# Supplementary Note: Interface Mutations in a Minibinder against a FadR Family Transcriptional Regulator

## The target and its site

The target was a FadR family transcriptional regulator from Alphaproteobacteria; the sequence used may be one domain of it. Proteins of this family typically pair a DNA-binding domain with a helical domain that senses small molecules. Everything below, structures and outcomes alike, was computed rather than measured.

Target sequence: MERRAATPRRNGESLSEGVYGSIRARIDAGEFPQGSLLPREDELALAFGVSRTVLREALTRLRHDGLIASKRGTGNRVLEERRPTIFQAAPAHSIADLEACYKFRYGVEPEIAALAAERADREATGRIEASARRLEAVVASGHLGPEHDLAFHAAVAEATRNSYYIQTIAAIAKPVEVGLKVAAALSPIEPVRRLTPTITEHRAILSAIEAGDPNAARLAMQAHIRASRERVFVGAAPAG

The site combined several parts of the target. One helix offered Ile95, Leu98 and Glu99, with His93 and Ser94 in the loop before it. A second helix ran through Lys174, Val178, Lys181, Val182, Ala185 and Leu186 and gave way to a loop at Ser187 and Pro188. Near the C-terminus lay Val232, Phe233 and Val234, followed by a loop from Gly235 to Pro238. The surface was largely nonpolar, with a few charges at its edges.

The binder was an 80-residue helical minibinder.

Starting design: MSEENEKQYEEFMKKLKEKRKKADKVKDPEDRVIYKLLVRRLHRYLEQYENNPDASEEEKKELFKSIRHIVKVLDELEKN

Predicted structure:
């Protein structure tokens, strides 16, 4: 095992927290391959310049977080995967991640709306309308409600009765919420005026779904996602 | 052209410079993305002011209102 200095501690961080972070980073970088054994505890303690007690604290936390597992008689094995998340999109850690999320939305959500228009019964369209009304009510009260925007898109996916679409919308909710927070943070204008385009766009999608018109639903959702991307990444300057 | 507007512009150009330097210091990854996008928008609004000297005083006031709002949100994000 290559000898390395322990990761520098941040203010208030314990030695074990520093060792935890360093091992995690090296696992993520592939220096400790998935499925392999970590070096022995005494070798790791020497390499990091810490006591065996400090090292064991870090290893205990790595085990609790699911990054390694104890294997009797052989030491600590790097687990094959981080915590399993089926159909979970990565959090948006960069502007590029968020842009990739919006490009993905543009490719997928119009087809979700189209299928919803083919399959939605009255109960499903009622749930979509209820979500649209909740956003409208929050905006009318002068507050923002990103969870209500997310609920609208979830209700449209539910109307498809396609579990892959439903799970996909659930999986991207987190990065989409980041985009909604950006849009919310960017304007001092009254929420009613700022969100009127979104409310109108949601109503257009709902109307197409109520009509059972897949092509209209697709186009309405395309327009909505395009406008949403513009509000997050480009933005109209205030009228000028 | 208001002297007040030009003073605000210069102050906010200084703020933009400071905010750019702080962006990578925002600890939470999602807050850092939001922060960076808001800094991009702050720059675009300052460019809009600079590039539109013939805008009405009301238009300029609305633009600075938006700029102040963004700076306020950036300040809040710096607190984590």
């Amino acid at each position: 095992m290559e000898r390395r200095a322990a990761t520098p501690r941040r203010n208030g961080e314990s030695l074990s927290e520093g060792v935890y972070g360093s091992i995690r980073a090296r696992i993520d970088a592939g220096e400790f391959p998935q499925g392999s054994l970590l070096p022995r505890e005494d070798e790791l303690a020497l390499a990091f310049g810490v006591s065996r007690t400090v090292l064991r604290e870090a290893l205990t936390r790595l085990r609790h977080d699911g990054l390694i597992a104890s294997k009797r008689g052989t030491g600590n094995r790097v687990l094959e995967e981080r915590r399993p998340t089926i159909f979970q999109a990565a959090p948006a850690h960069s502007i590029a991640d968020l842009e990739a999320c919006y490009k993905f939305r543009y490719g997928v959500e119009p087809e979700i709306a189209a299928l919803a228009a083919e399959r939605a019964d009255r109960e499903a369209t009622g749930r979509i309308e209820a979500s649209a009304r909740r956003l409208e009510a929050v905006v009318a009260s002068g507050h923002l409600g990103p969870e209500h925007d997310l609920a609208f898109h979830a209700a449209v996916a539910e109307a498809t009765r396609n579990s892959y679409y439903i799970q996909t919308i659930a999986a991207i909710a987190k990065p989409v919420e980041v985009g909604l927070k950006v849009a919310a943070a960017l304007s001092p204008i009254e929420p009613v005026r700022r969100l009127t385009p979104t409310i109108t766009e949601h109503r257009a999608i709902l109307s197409a779904i109520e009509a059972g018109d897949p092509n209209a639903a697709r186009l309405a959702m395309q327009a909505h996602i395009r406008a949403s991307r513009e509000r997050v990444f480009v933005g109209a300057a205030p009228a000028g | 052209m208001s002297e007040e507007n030009e003073k605000q512009y210069e102050e906010f150009m200084k703020k933009l410079k400071e905010k750019r330097k702080k962006a990578d210091k925002v600890k939470d990854p999602e807050d850092r993305v939001i922060y960076k996008l808001l800094v991009r928008r702050l720059h675009r609004y300052l460019e809009q002011y600079e590039n539109n000297p013939d805008a009405s005083e009301e238009e300029k006031k609305e633009l600075f209102k938006s700029i102040r709002h963004i700076v306020k949100v950036l300040d809040e994000l710096e607190k984590n």

In the starting model, binder helix 2 supplied most of the contacts. Val33, Ile34, Leu37 and Leu38 formed its nonpolar face, while Arg41 and Arg44 reached the target's C-terminal segment. Helix 3 added Leu63, His69 and Ile70. Each candidate below was compared with the working design, meaning the best design up to that point.

## Helix 3: Leu63 and Ile70

This candidate carried isoleucine in place of Leu63 and valine in place of Ile70. The calculation ranked it level with the starting design, which remained the working design. Leu63 had touched the target's Pro238, and Ile63 held no steady contact; Val70 kept only a marginal touch on Leu186, where Ile70 had packed. Since both contacts weakened without a change in rank, they may have contributed little to the prediction.

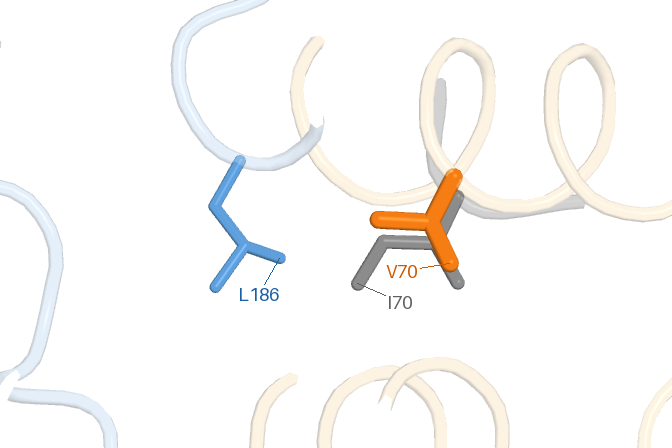
Valine (orange) in place of the binder's Ile70 (gray), shown with target residue Leu186 (blue). Dashes in these pictures mark polar contacts in a single prediction; some don't hold up in repeat predictions, and the text doesn't count them.

## Helix 2 and helix 3: Val33, Arg41 and His69

One candidate placed lysine at Val33 and leucine at Arg41. It underperformed the working design in silico by a wide margin and was not carried forward. Val33 had packed against the target's His93, Ser94 and Ile95. Arg41 had packed on Leu186 and Gly235 and hydrogen-bonded to the backbone of Arg231. The model no longer placed the complex reliably, so new contacts could not be read. A charge at position 33, set against a partly nonpolar patch, may have been costly, but the pair was not separated.

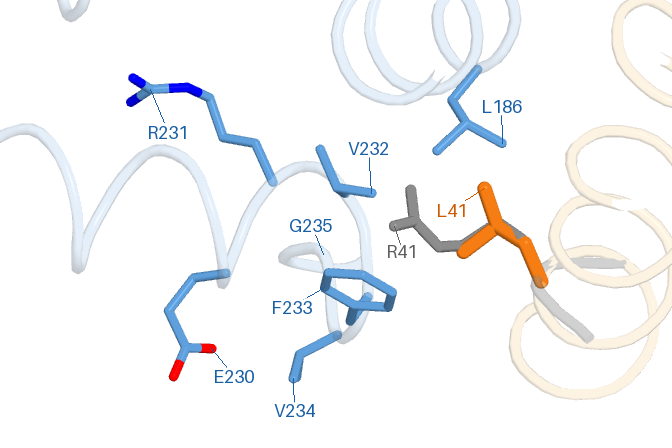
Leucine in place of the binder's Arg41, laid onto the earlier design's pose, with target residues Leu186, Arg231, Val232, Phe233, Val234 and Gly235.

Another candidate had glutamate in place of Val33 and tyrosine in place of His69. It too was strongly disfavored by the calculation, and the working design stood. His69 had hydrogen-bonded to the backbone of the target's Ala185 and packed on Ser187 and Pro188; with the mutations, no dependable arrangement was predicted. Glutamate, like lysine, would bring a charge to the Val33 patch, a plausible reason for the drop, although Tyr69 could also have been responsible.

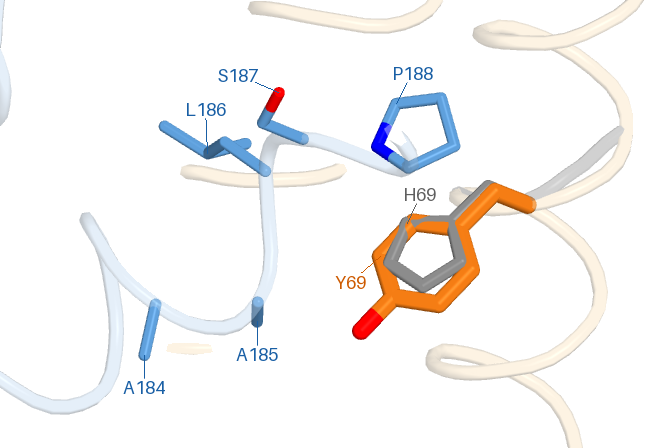
Tyrosine in place of the binder's His69, laid onto the earlier design's pose, with target residues Ala185, Leu186, Ser187 and Pro188.

## Arg41 and its neighbors near the C-terminal loop

Asparagine in place of Arg41 was combined with glutamine in place of Glu59. In silico the candidate performed about as well as the working design, which was retained. Asn41 still packed on the target's Leu186 but lost the contact with Gly235 and the hydrogen bond to the backbone of Arg231. Position 59 touched the target only marginally before and after. Elsewhere, the binder's Arg40 gained a salt bridge with Glu99, and Arg44 a hydrogen bond to the backbone of Phe233. These gains may have offset the losses at position 41.

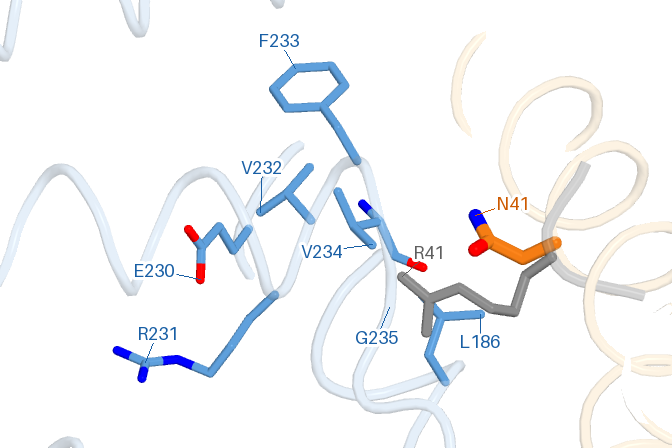
Asparagine in place of the binder's Arg41, from the candidate that also changed Glu59, with target residues Leu186, Arg231, Val232, Phe233, Val234 and Gly235.

The same asparagine at Arg41 was then paired with tyrosine in place of Gln48. Again the calculation separated the candidate from the working design by nothing meaningful, and neither mutation was kept. Asn41 once more held only Leu186. Gln48 had made slight contact with the target's Ala237 and Pro238, whereas Tyr48 packed firmly on Pro238. The larger aromatic surface may have compensated for what Arg41 had supplied.

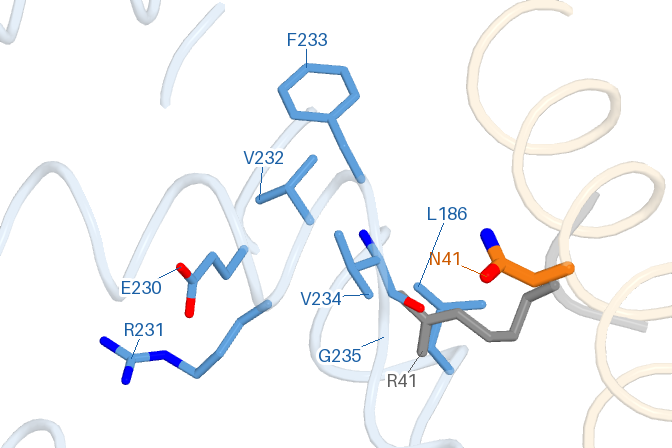
Asparagine in place of the binder's Arg41, from the candidate that also changed Gln48, with target residues Leu186, Arg231, Val232, Phe233, Val234 and Gly235.

## The contact face of helix 2

A triple candidate had valine in place of Ile34, alanine in place of Arg41 and valine in place of Arg44. It fell far behind the working design in silico and was dropped. Ile34 had packed on the target's Val178, Lys181 and Val182, and Arg44 had packed on Val234 while hydrogen-bonding to its backbone. No trustworthy pose remained. Neither alanine nor valine can hydrogen-bond through its side chain, so losing both arginines' bonds together may have mattered.

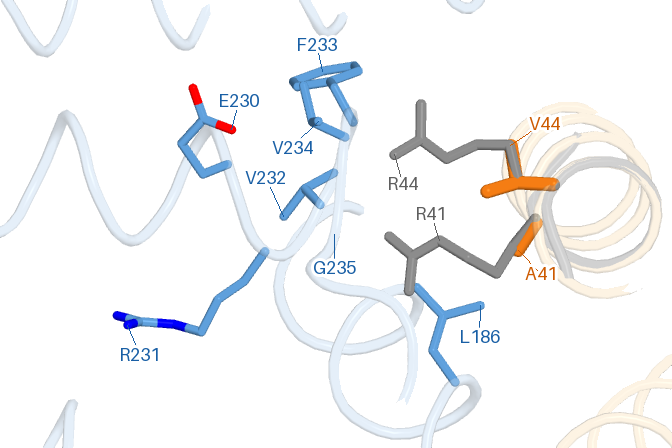
Alanine in place of the binder's Arg41 and valine in place of Arg44, laid onto the earlier design's pose, with target residues Leu186, Arg231, Val232, Phe233, Val234 and Gly235.

Serine in place of Val33, phenylalanine in place of Arg44 and glycine in place of Lys65 made up another candidate. The calculation disfavored it heavily, leaving the working design unchanged. Val33 and Arg44 had made the contacts already described, while Lys65 had no steady one. The predicted placement became unreliable. Serine is smaller and more polar than valine, which may have weakened the patch around His93 and Ile95, but the three mutations cannot be told apart.

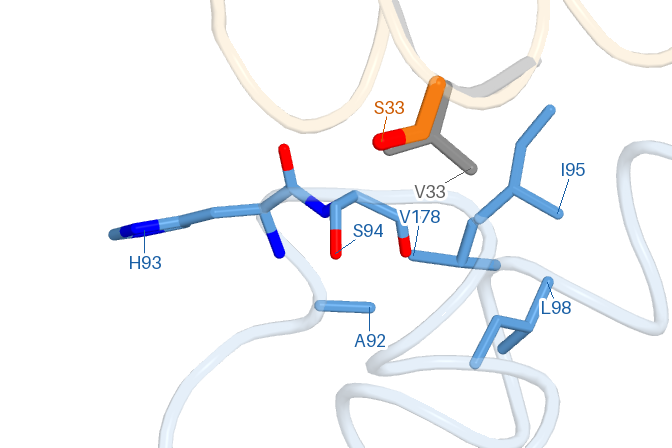
Serine in place of the binder's Val33, laid onto the earlier design's pose, with target residues His93, Ser94, Ile95 and Val178.

Lysine in place of Leu37 was tested with glutamine in place of Arg41. This candidate underperformed severely in silico, and the working design went forward as before. Leu37 had sat among the target's Ile95, Val182 and Phe233, an entirely nonpolar group. The model offered no firm arrangement for the mutant. Placing lysine's charge in that group is the likelier problem, though Gln41 was not tested apart from it.

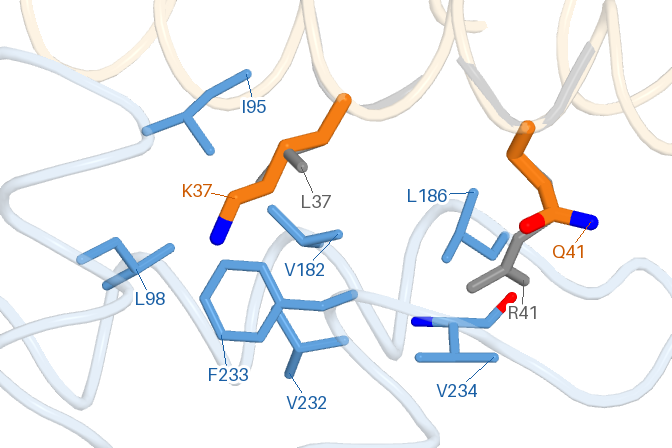
Lysine in place of the binder's Leu37 and glutamine in place of Arg41, laid onto the earlier design's pose, with target residues Ile95, Val182, Leu186, Phe233 and Val234.

Arginine in place of Leu38, valine in place of Arg44 and proline in place of Ile70 formed the following candidate. It ranked far below the working design and was discarded. Leu38 had packed on the target's Ala185 and Leu186, and Ile70 on Leu186. None of these contacts could be traced with confidence afterwards. Proline tends to disrupt a helix, which may have disturbed helix 3, but the other two mutations remain possible causes.

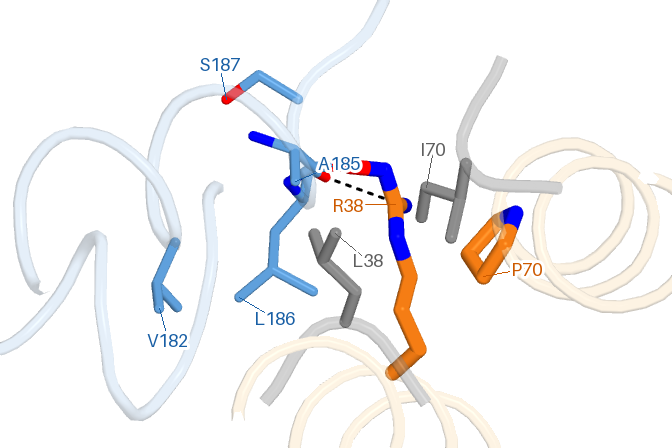
Arginine in place of the binder's Leu38 and proline in place of Ile70, with target residues Val182, Ala185, Leu186 and Ser187.

A further candidate put phenylalanine at Leu38, glutamate at Arg41 and aspartate at His69. By a large margin, the calculation favored the working design instead. All three positions had contacted the target around Ala185 and Leu186 or beside them, and the mutant's pose could not be trusted. Phenylalanine is bulkier than leucine and may have crowded that surface; the result does not show which mutation did the harm.

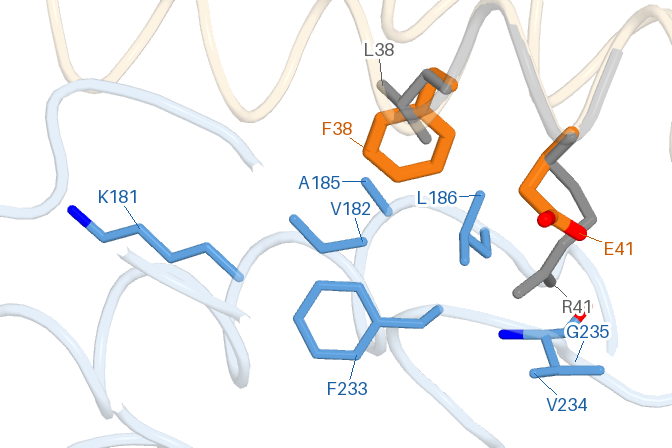
Phenylalanine in place of the binder's Leu38 and glutamate in place of Arg41, laid onto the earlier design's pose, with target residues Ala185, Leu186, Phe233, Val234 and Gly235.

## Leu37 and Ile34 against the target helices

Here isoleucine replaced Leu37, lysine replaced Glu58 and isoleucine replaced Lys65. The candidate was neither favored nor disfavored, and the working design was kept. Ile37 still packed on the target's Ile95 and Val182 but no longer on Phe233, and Val33 lost its contact with Ile95. Positions 58 and 65 had no steady target contact in either model. Isoleucine and leucine are both nonpolar and similar in size, which probably explains the tolerance at position 37.

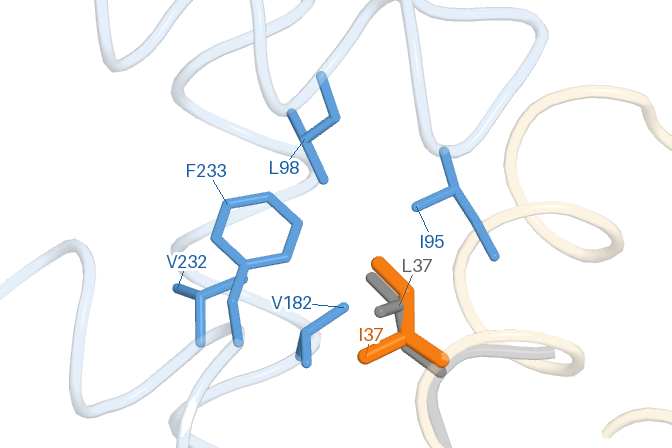
Isoleucine in place of the binder's Leu37, with target residues Ile95, Val182, Val232 and Phe233.

Phenylalanine in place of Ile34 accompanied alanine in place of Gln48. Predicted performance was essentially unchanged, so neither mutation was adopted. Phe34 packed on the target's Lys181, Val182 and Ala185, giving up Val178, while Ala48 barely grazed Ala237. Arg41 gained a hydrogen bond to the backbone of Val232, and Leu38 lost its contact with Ala185. Phenylalanine preserved a nonpolar surface at position 34, which may be why the exchange was neutral.

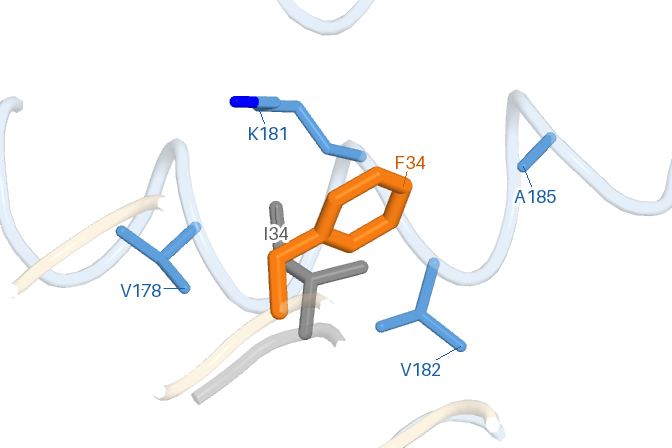
Phenylalanine in place of the binder's Ile34, with target residues Val178, Lys181, Val182 and Ala185.

## The C-terminal loop: positions 44, 48, 62 and 66

Lysine in place of Arg44 was joined to tyrosine in place of Gln48. This candidate outperformed the working design in silico by a plain margin and replaced it, so both mutations were carried forward. Lys44 kept the hydrogen bond to the backbone of the target's Val234 but not the packing on that residue. Tyr48 packed across Ala237, Pro238 and Ala239, and the binder's Ser66 gained a contact with Ile189. Tyrosine's aromatic surface may have suited this loop, but with Asn41 it had brought no gain, so the credit stays with the pair.

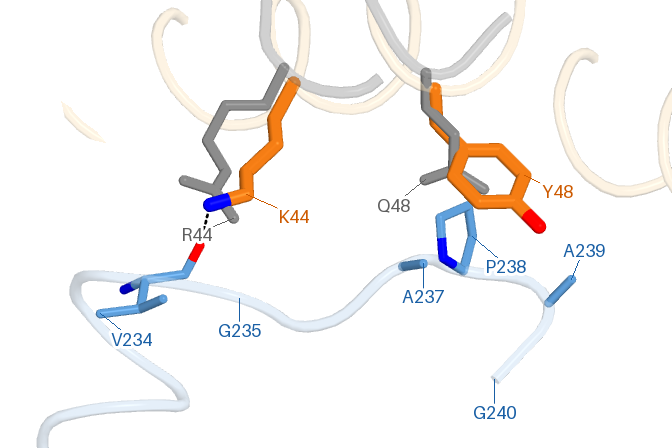
Lysine in place of the binder's Arg44 and tyrosine in place of Gln48, with target residues Val234, Ala237, Pro238 and Ala239.

On that new background came glutamine in place of Arg41, phenylalanine in place of Glu62 and tyrosine in place of Ser66. The calculation favored this candidate by a large margin, and all three mutations entered the working design. Arg41 had lain close to the target's Arg194, a like charge that glutamine removed; Gln41 kept Leu186 and hydrogen-bonded to the backbone of Val234. Glu62 had made no steady contact, whereas Phe62 packed on Ala236, Ala237 and Pro238. Tyr66 covered Pro188, Ile189 and Ala236. The added aromatic surface against small and nonpolar residues probably helped, but no mutation was isolated.

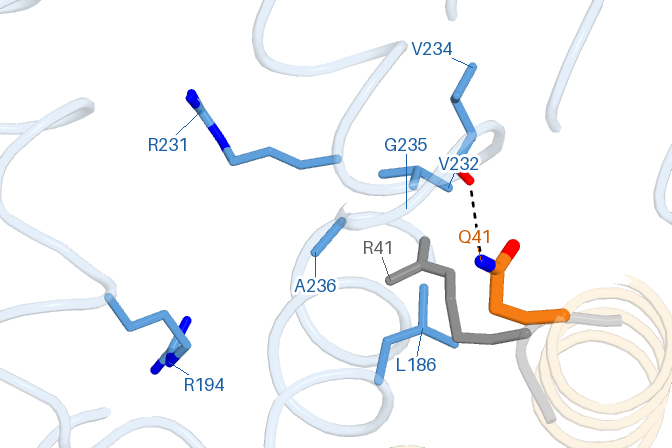
Glutamine in place of the binder's Arg41, with target residues Leu186, Arg194, Arg231, Val232 and Val234.

## Position 41 revisited, and the start of helix 2

Histidine in place of Gln41 was combined with isoleucine in place of Leu63. The candidate lost heavily to the working design in silico, and neither mutation was retained. His41 hydrogen-bonded to the backbone of the target's Val232 instead of Val234 and left Leu186, which Leu38 also released. Lys44 lost its bond to the backbone of Phe233. Ile63 still packed on Pro238. Histidine's different shape and polarity may have disturbed the neighboring contacts, though these shifts seem modest for so large a drop.

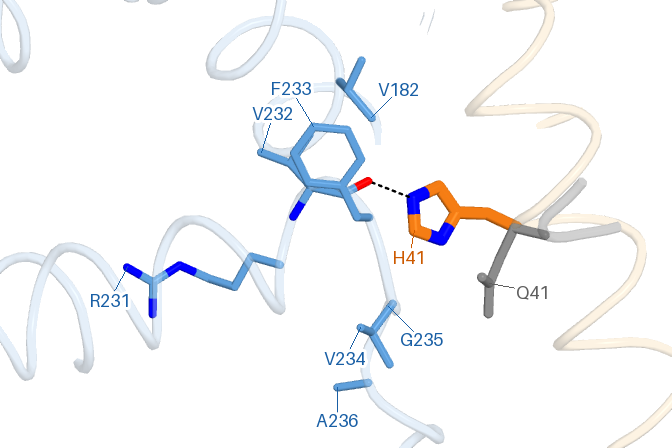
Histidine in place of the binder's Gln41, from the candidate that also changed Leu63, with target residues Val182, Val232, Phe233 and Val234.

Aspartate in place of Glu30 and leucine in place of Lys36 were tried together. This candidate came out on a par with the working design, which was left as it was. Asp30 formed a salt bridge with the target's Lys174 and kept Glu30's contact with Val178; Leu36, like Lys36, packed on Ile95. Both acids carry the same charge, so little change at position 30 is unsurprising, and the added salt bridge brought no visible benefit.

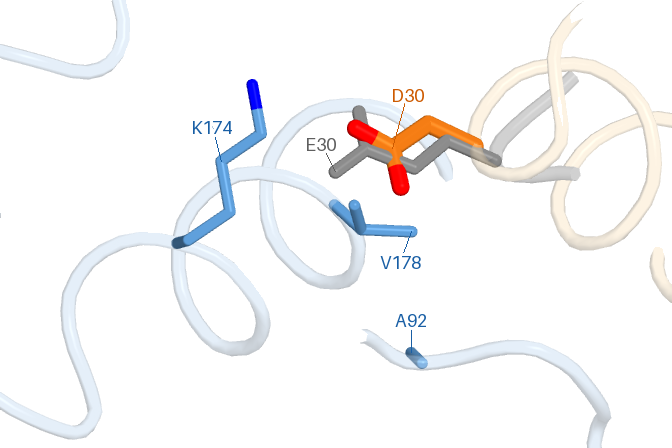
Aspartate in place of the binder's Glu30, with target residues Ala92, Lys174 and Val178.

Histidine in place of Gln41 also appeared with leucine in place of Glu59. The calculation disfavored the pair by a wide margin, and the working design was again retained. His41 packed on the target's Leu186, Phe233 and Val234 and hydrogen-bonded to the backbone of Val232. Leu59 kept Glu59's contact with Pro238, but Phe62 lost Ala236, Ala237 and Pro238. Losing that aromatic packing may account for part of the drop. Histidine was common to this candidate and the earlier one with Ile63, which casts suspicion on it without proving the cause.

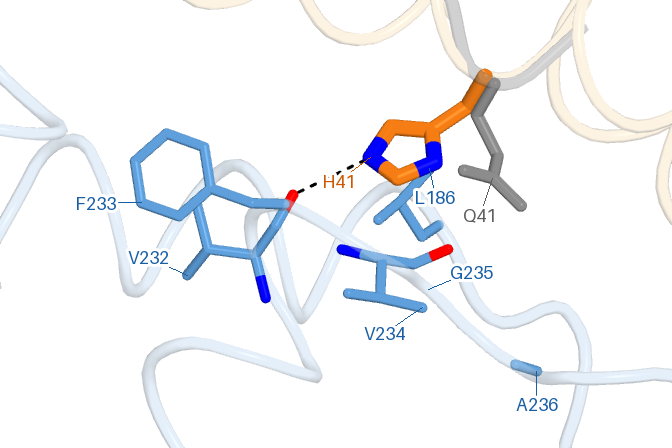
Histidine in place of the binder's Gln41, from the candidate that also changed Glu59, with target residues Leu186, Val232, Phe233 and Val234.

## The best design overall

The best design was the one carrying Gln41, Lys44, Tyr48, Phe62 and Tyr66. It was predicted to be far better than the starting design, with a confidently modelled interface.

Final design: MSEENEKQYEEFMKKLKEKRKKADKVKDPEDRVIYKLLVRQLHKYLEYYENNPDASEEEKKFLFKYIRHIVKVLDELEKN

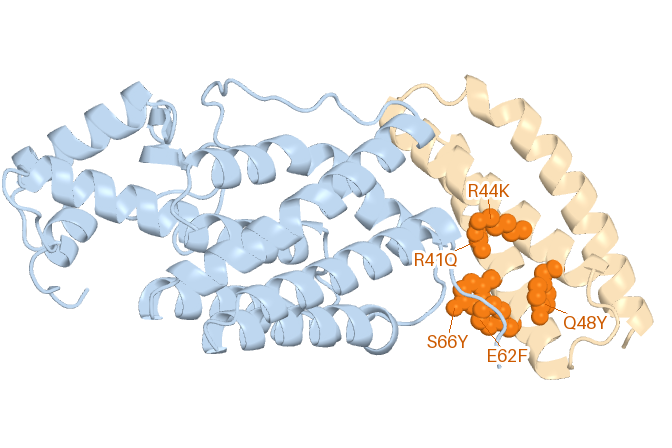
The whole final complex, with the target in pale blue, the binder in pale orange and the side chains that differ from the start as orange spheres.

## What this target wants from a binder

The predictions favored a continuous nonpolar face on helix 2. Val33 met His93, Ser94 and Ile95, and every candidate that put a charged or small polar residue there fell far behind, always with other mutations present. Position 37 accepted leucine or isoleucine among Ile95, Val182 and Phe233, while lysine appeared in a failed pair. Position 34 tolerated phenylalanine. Leu38, against Ala185 and Leu186, was best left alone, since arginine and phenylalanine occurred only in failures.

Polar side chains suited the edge facing the target's C-terminal segment. At position 44, lysine or arginine could hydrogen-bond to the target's backbone, and the candidates with valine or phenylalanine did poorly. Position 41 depended on context: asparagine was neutral, glutamine belonged to the best design but also to a failed pair, and histidine was present in two large losses.

Around Pro188, Ile189 and the loop from Ala236 to Pro238, the predictions favored aromatic residues at positions 48, 62 and 66, as a group rather than as proven individual contributors. His69 was worth keeping for its hydrogen bonds to the target's backbone, as both candidates that replaced it failed. What the predictions advise against is charge within the nonpolar face and proline within helix 3, with the caution that neither was tested alone.